# Mutating an antibody against a peptidase A2 domain-containing protein

A phenylalanine sits in a loop of the target, a peptidase A2 domain-containing protein, with glutamates and hydrophobic side chains for neighbors. The binder facing it is an antibody Fv.

Target sequence: MKQYNVPMELMGNILMLDVSLWSKKVNRFRNMMLVFDTGASVTTISKDILYQLGYDISSAKKTRITTASGIAYVDIVTIEKIKIGELIIENLEVYAHSFPEESFSVGVIGLNLMIDFNVLLDFQNRQIIWKEY

Starting design: VH: EVKLDETGGGLVQPGRPMKLSCVASGFKFSWYSMNWVRQSPEKGLEWVAQIQPKVLSYETYYSDSVKGRFTISRDDSKSSVYLQMNNLRVEDMGIYYCTGSTKDRDYWGQGTSVTVSS VL: DVVMTQTPLSLPVSLGDQASISCRSSQSYLPGGRPIKVRWYLQKPGQSPKVLIYKNTYRESGVPDRFSGSGSGTDFTLKISRVEAEDLGVYFCSQTHDGRRTFGGGTKLEIK

The two are predicted to dock like this:
Amino acid sequence: MKQYNVPMELMGNILMLDVSLWSKKVNRFRNMMLVFDTGASVTTISKDILYQLGYDISSAKKTRITTASGIAYVDIVTIEKIKIGELIIENLEVYAHSFPEESFSVGVIGLNLMIDFNVLLDFQNRQIIWKEY
Amino acid sequence: EVKLDETGGGLVQPGRPMKLSCVASGFKFSWYSMNWVRQSPEKGLEWVAQIQPKVLSYETYYSDSVKGRFTISRDDSKSSVYLQMNNLRVEDMGIYYCTGSTKDRDYWGQGTSVTVSS
Amino acid sequence: DVVMTQTPLSLPVSLGDQASISCRSSQSYLPGGRPIKVRWYLQKPGQSPKVLIYKNTYRESGVPDRFSGSGSGTDFTLKISRVEAEDLGVYFCSQTHDGRRTFGGGTKLEIK
């Protein structure tokens, strides 16, 4: 039985989670905060961040998605590793997207990261609990 | 309505330290990467240092000419960015600008003058 | 490490002339195949630089349409269709790469 307890952060009323993305450029993890969003089907990372981490987007396949603000085009990129606390997920497919100028967010953790776990939001202890099933 | 106010410049002898401050208003400071850029007649505009916002773990970057001597920091509760300059050299003199940038936005202060002279 | 080279260093004009300033980057692409995107600034005496053009071609709010930017790859150009007195000063180009900025050496636009 594997369980991972991960601290949560609130920025205003937005639930954020510390993650680490593998940089192919320098062969180490780079830390950042992503929005935790059960309403997002696929984890989405800023194009600029993915470029900085050494991922090639120029030849990636594109897909069209429907968002609350309309239709957007995103590239599909495979992240070698993503780390959430002690949890490491390898070869995760994410969408690469250019976030709006006025957004503080650099990415969103979506359902494709969550679907293999029982995920408990523990607001009292300010943590997210990830249980394998 | 955007305002970046640099302070802390002045005259300093070579080898001595100096700390610059910049107070920002009129924008969501905690969302922006903050930079110091300096200007001299001999070298023109030179980027000095950057500190990223909280969502990027406040990571810092330095030009090779200042690495190891200068430290950039920020305090989001005070909307302030700082530059601690140690072991100042004559080639460090110039006007130091505080700048805030996102992908397409770019705000500049009025600058503070740093003179390094014996 | 992307070097930006501006020409000319000094550009004497008469009011009403067309002016053209060139900026060349040492690379055509950033890591990951990203194209170079240039900002253009004007610095008037005693003032900080002000953005005129970003992303090679887009004017910042309040910038007159006599200013235009063009170029791609390694070659970028700022044009002023009819120079006015308030356009005098030093022009800079820049690019940003992984949080690092590099600037051109500047072009002084001045009266003949």

Every structure and binding effect here comes from computation, and none is measured. Each round mutates the current lead, the best design so far. Binder residues are marked heavy or light, and numbering runs sequentially along each chain.

## Round 1: heavy L56E

Heavy L56, in CDR-H2, rests against target I49 and V106. With glutamate here, is predicted binding tightened or loosened?

Loosened, by the look of it. No reliable pose emerges, probably because a charge suits this hydrophobic patch poorly.

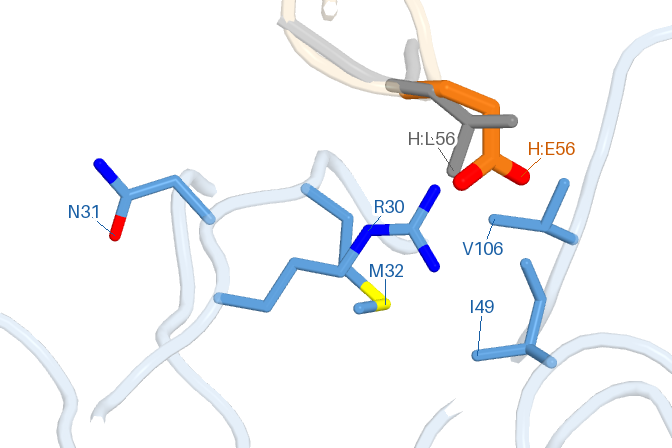
Heavy L56E is laid onto the earlier pose near target I49 and V106, with the old side chain gray, the new orange and target residues blue. Throughout, dashed lines are the polar contacts of just the one model drawn; a bond that most other predictions lack is treated as absent in the text.

## Round 2: heavy V55T

Heavy V55 touches target M11, M33 and F104, and hydrogen-bonds to M33 backbone to backbone. Does threonine make the binder stickier?

No, it is predicted to be less sticky, with an uncertain pose. Threonine keeps valine's shape, so the likely cost is a hydroxyl among nonpolar neighbors.

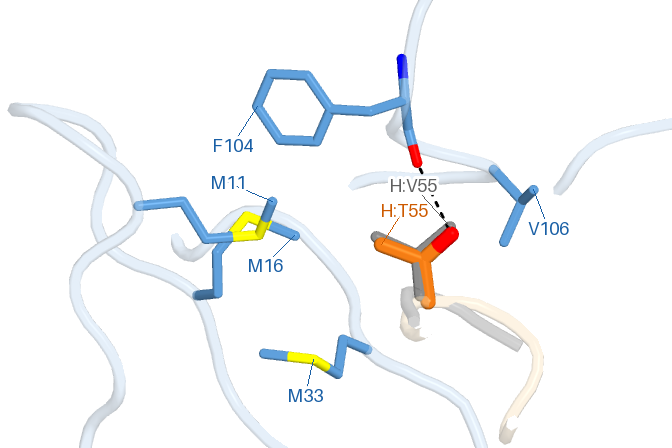
Heavy V55T is shown with target M11, M33 and F104.

## Round 3: heavy W31Y

Heavy W31, in CDR-H1, lies along target E102, S103 and F104. Is tyrosine beneficial, detrimental or neutral?

Neutral, as modelled, and not kept. Tyrosine retains only the contact with target F104, suggesting that tryptophan's extra reach adds little.

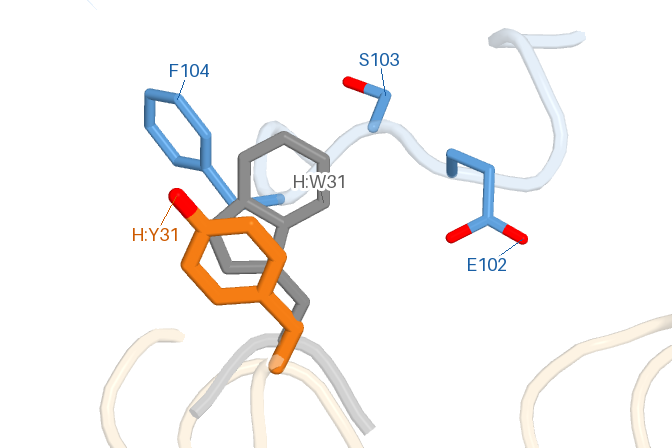
Heavy W31Y appears beside target E102, S103 and F104.

## Round 4: heavy W31M and S57L

Heavy W31 meets the target's F104 loop, while heavy S57 touches target N31 and hydrogen-bonds to its backbone. Do methionine and leucine, respectively, tighten or loosen binding?

They loosen it, in the prediction, leaving no dependable pose. Losing the aromatic ring or the serine hydroxyl could be responsible.

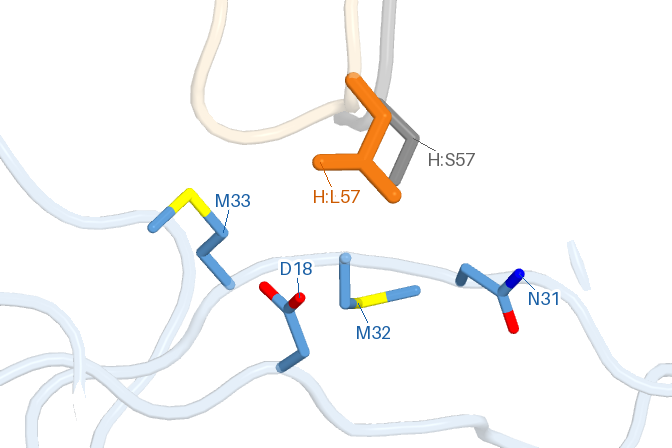
Heavy S57L is drawn with target N31, M32 and M33.

## Round 5: heavy K54N and V55F

Heavy K54 forms a salt bridge with target E9 and, like heavy V55, touches target M33. Do heavy K54N and V55F make the binder stickier?

No, less sticky by computation, and its placement is unclear. Asparagine gives up the charge and phenylalanine may crowd the site, but their effects cannot be separated.

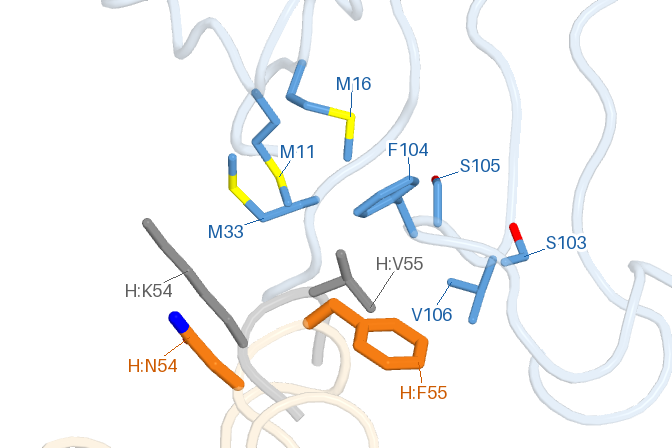
Heavy K54N and V55F appear with target M11, M33 and F104.

## Round 6: heavy W31H

Histidine puts a smaller, more polar ring where heavy W31 meets target E102, S103 and F104. Beneficial, detrimental or neutral?

Predicted to be neutral, so tryptophan stays. Like tyrosine, histidine still reaches target F104, which may be all this position needs.

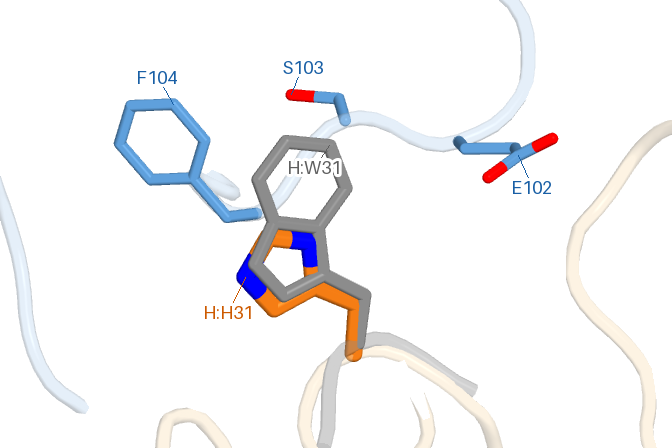
Heavy W31H is shown beside target E102, S103 and F104.

## Round 7: light R34I and D98K

Light R34, in CDR-L1, leans on target Y51, and light D98, in CDR-L3, forms a salt bridge with target K25. With light R34I and D98K, is binding tightened or loosened?

Loosened, the prediction suggests, with no trustworthy pose. Lysine facing lysine plausibly causes repulsion, though removing the arginine may also matter.

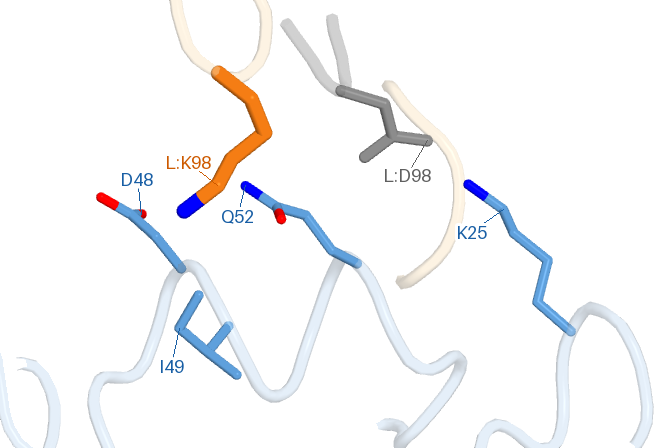
Light D98K is laid onto the earlier pose near target K25 and Q52.

## Round 8: heavy P53Y

Heavy P53, in CDR-H2, has no lasting contact with the target. Does tyrosine make the binder stickier?

Yes, far stickier as modelled, and this becomes the current lead. Heavy Y53 lies against target F104 and hydrogen-bonds to its backbone. Heavy V55 gains contact with target V106, while heavy Q52 loses its hydrogen bond to target R30. Tyrosine probably helps by combining a broad ring with a polar group, and removing proline may also relax the loop.

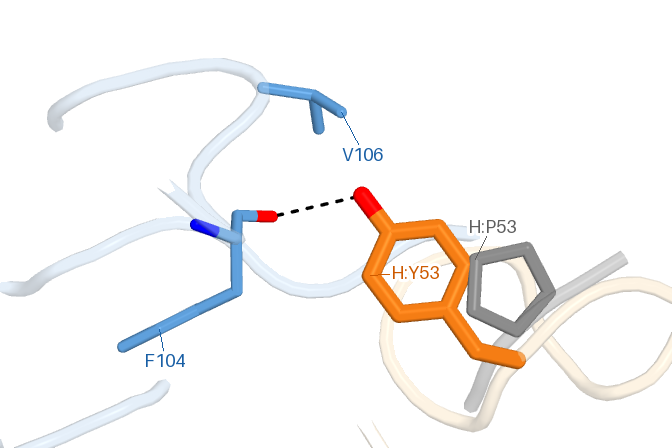
Heavy P53Y is drawn with target F104 and V106.

## Round 9: heavy T102G and D106E

In CDR-H3, heavy T102 touches and hydrogen-bonds to target E101, while heavy D106 has no consistent partner. Is pairing heavy T102G with D106E beneficial, detrimental or neutral?

Beneficial, by prediction, and both join the current lead. The glycine only grazes target E101, and the new glutamate finds no steady partner. However, heavy Y32 now hydrogen-bonds to target E101, and heavy W31 and V55 regain target S103 and F104, respectively. Glycine may let the loops settle closer, but neither mutation is tested alone.

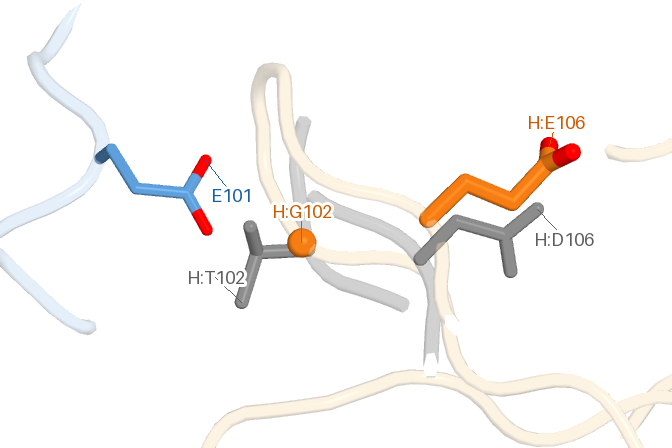
Heavy T102G and D106E appear with target E101.

## Round 10: heavy L56A and D104G

Heavy L56 covers target I49 and V106. Heavy D104 hydrogen-bonds through its backbone to target E101, despite their like charges. With heavy L56A and D104G, is binding tightened or loosened?

Greatly loosened, as computed, and the pose is unresolved. Alanine is probably too short for the patch, although glycine could also unsettle CDR-H3.

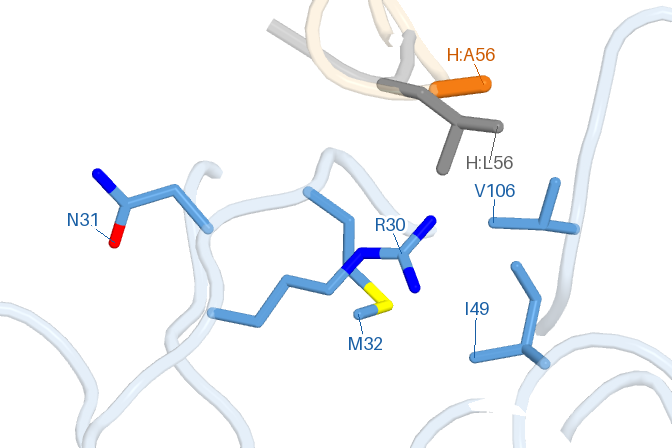
Heavy L56A is shown near target I49 and V106.

## Round 11: heavy L56S

Serine replaces heavy L56 against target I49 and V106, with nothing else changed. Does it make the binder stickier?

No, it is predicted to be far less sticky, with no convincing pose. Alongside the glutamate result, this suggests a need for hydrophobic bulk.

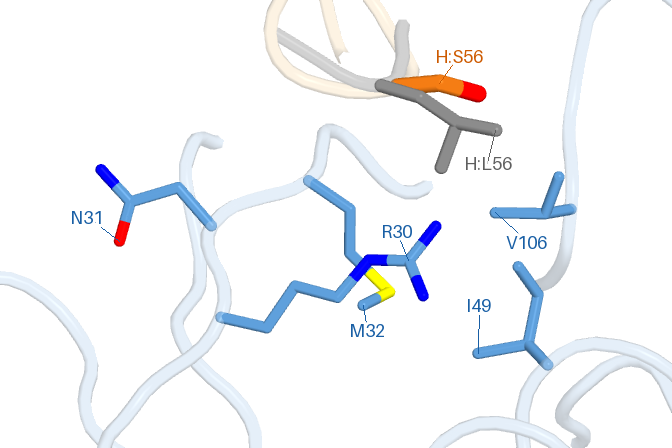
Heavy L56S is drawn near target I49 and V106.

## Round 12: heavy Y53N and light G33A

Heavy Y53 engages target F104, while light G33, in CDR-L1, brushes target Y51 and S58. Are asparagine and alanine, respectively, beneficial, detrimental or neutral?

Strongly detrimental, in the prediction. Neither new residue holds a contact, and the binder shifts. Heavy W31 trades target S103 for M11 and I14, heavy K103 meets target F104 as heavy V55 leaves it, and heavy Y32 releases target E101. Given round 8, losing tyrosine is the likelier cause, though alanine may contribute.

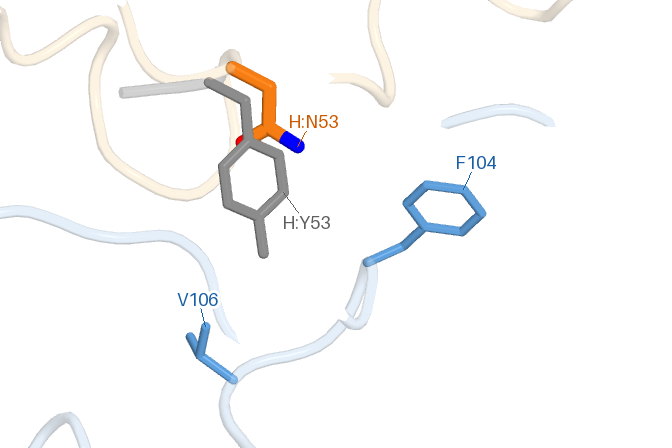
Heavy Y53N appears with target F104 and V106.

## Round 13: heavy S57T and light Y58N

Heavy S57 hydrogen-bonds to the backbone of target N31, and light Y58, in CDR-L2, makes no stable contact. With heavy S57T and light Y58N, is predicted binding tightened or loosened?

Seemingly neither, so the current lead stands. Threonine loses that bond but touches target N31 and M32, and heavy Y61 gains a hydrogen bond to target R30. These changes may cancel out.

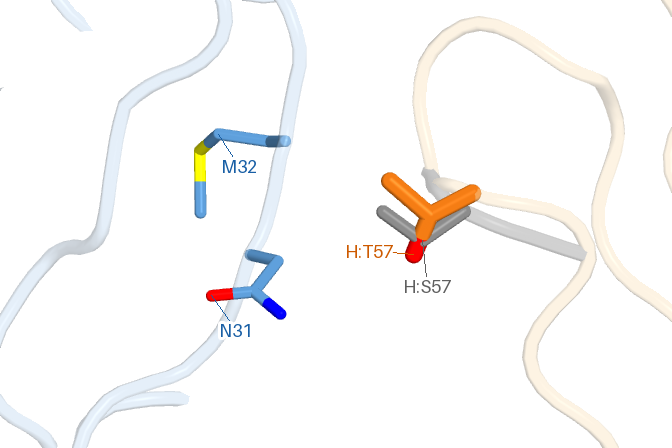
Heavy S57T is shown with target N31 and M32.

## Round 14: heavy L56S and D104G

Serine replaces heavy L56 at target I49 and V106, and glycine replaces heavy D104 beside target E101. Is the binder stickier?

No, much less sticky as modelled, and it cannot be placed reliably. Heavy L56S alone already causes a large predicted loss, so glycine's own effect remains unknown.

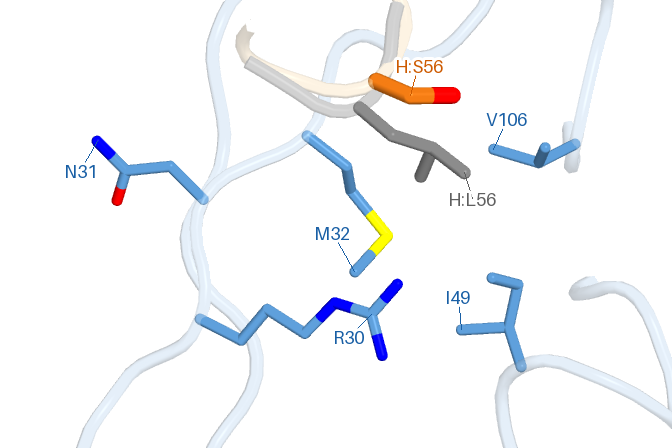
Heavy L56S appears beside target I49 and V106.

## Round 15: heavy R105P

In the current lead, heavy R105 rests on target E101 and hydrogen-bonds to it through the CDR-H3 backbone. Is proline beneficial, detrimental or neutral?

Sharply detrimental, by computation. Proline keeps no steady contact, and heavy W31, Y32 and K103 lose target S103, E101 and F99, respectively. Its rigid ring and missing amide hydrogen probably disrupt the fit around target E101.

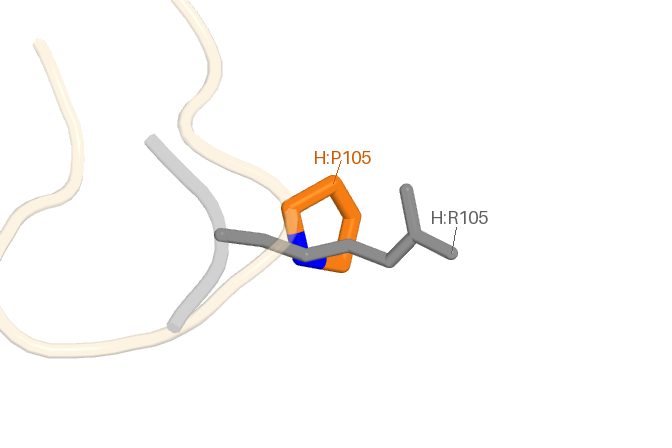
Heavy R105P is shown with the old binder laid onto the new pose and no target residue close enough to draw.

## Round 16: light D98E

Light D98 pairs with target K25 and touches target Q52. With the longer glutamate, is predicted binding tightened or loosened?

Apparently neither, and aspartate stays. The salt bridge and the contact with target Q52 persist, suggesting that either acid serves.

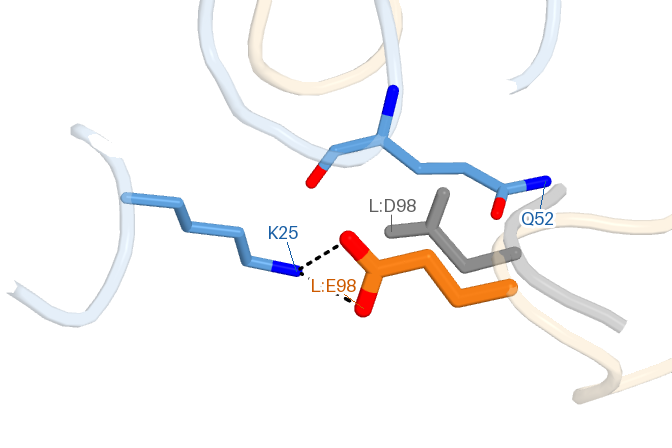
Light D98E is drawn with target K25 and Q52.

## Round 17: heavy K54E and R105S

Heavy K54 pairs with target E9 and touches target M33, while heavy R105 holds target E101. Do heavy K54E and R105S make the binder stickier?

No, it is expected to be far less sticky, with no clear pose. Glutamate may repel target E9, and serine may give target E101 less support, but the blame cannot be divided.

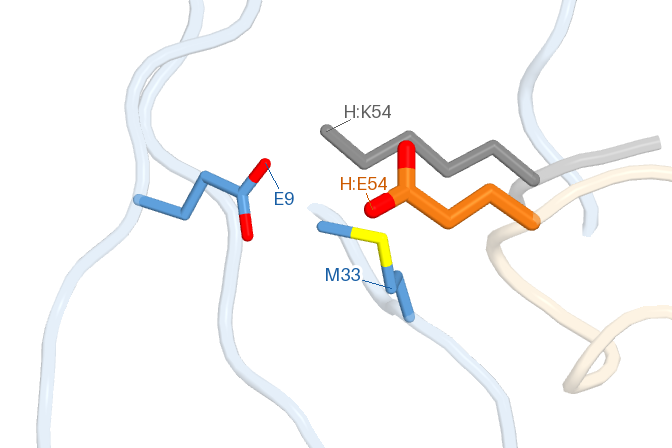
Heavy K54E is laid onto the earlier pose near target E9 and M33.

## What this target wants

The best design comes from round 9 and carries heavy P53Y, T102G and D106E. It is predicted to bind far better than the start, through a confidently modelled interface.

Final design: VH: EVKLDETGGGLVQPGRPMKLSCVASGFKFSWYSMNWVRQSPEKGLEWVAQIQYKVLSYETYYSDSVKGRFTISRDDSKSSVYLQMNNLRVEDMGIYYCTGSGKDREYWGQGTSVTVSS VL: DVVMTQTPLSLPVSLGDQASISCRSSQSYLPGGRPIKVRWYLQKPGQSPKVLIYKNTYRESGVPDRFSGSGSGTDFTLKISRVEAEDLGVYFCSQTHDGRRTFGGGTKLEIK

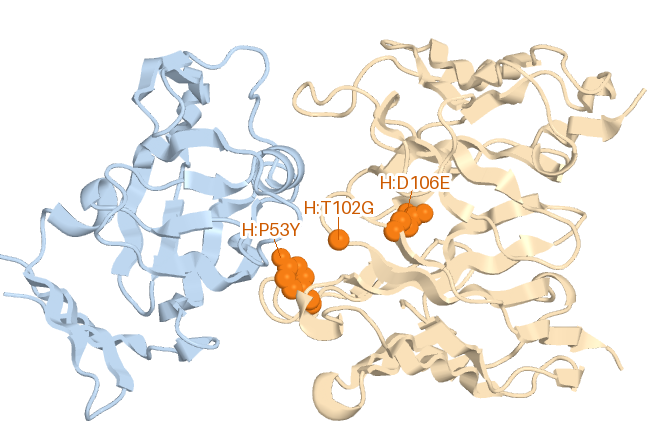
The whole final complex shows the target pale blue, the binder pale orange and the mutated side chains as orange spheres.

The predictions favor a hydrophobic center on CDR-H2: tyrosine at heavy 53 against target F104, valine at heavy 55 beside target M11 and M33, and leucine at heavy 56 over target I49 and V106. They also favor holding target E101 with heavy Y32 and the backbone of heavy K103 through R105, with heavy G102 and E106 supported only as a pair.

Around that center, they favor keeping opposite charges, heavy K54 at target E9 and either acid at light 98 for target K25, though the evidence against other charges comes from double mutations. Heavy 31 accepts tryptophan, tyrosine or histidine, and heavy 57 appears to tolerate threonine. The predictions argue against polar residues at heavy 55, small or charged ones at heavy 56, proline at heavy 105 and, more tentatively, reversed charges at those salt bridges.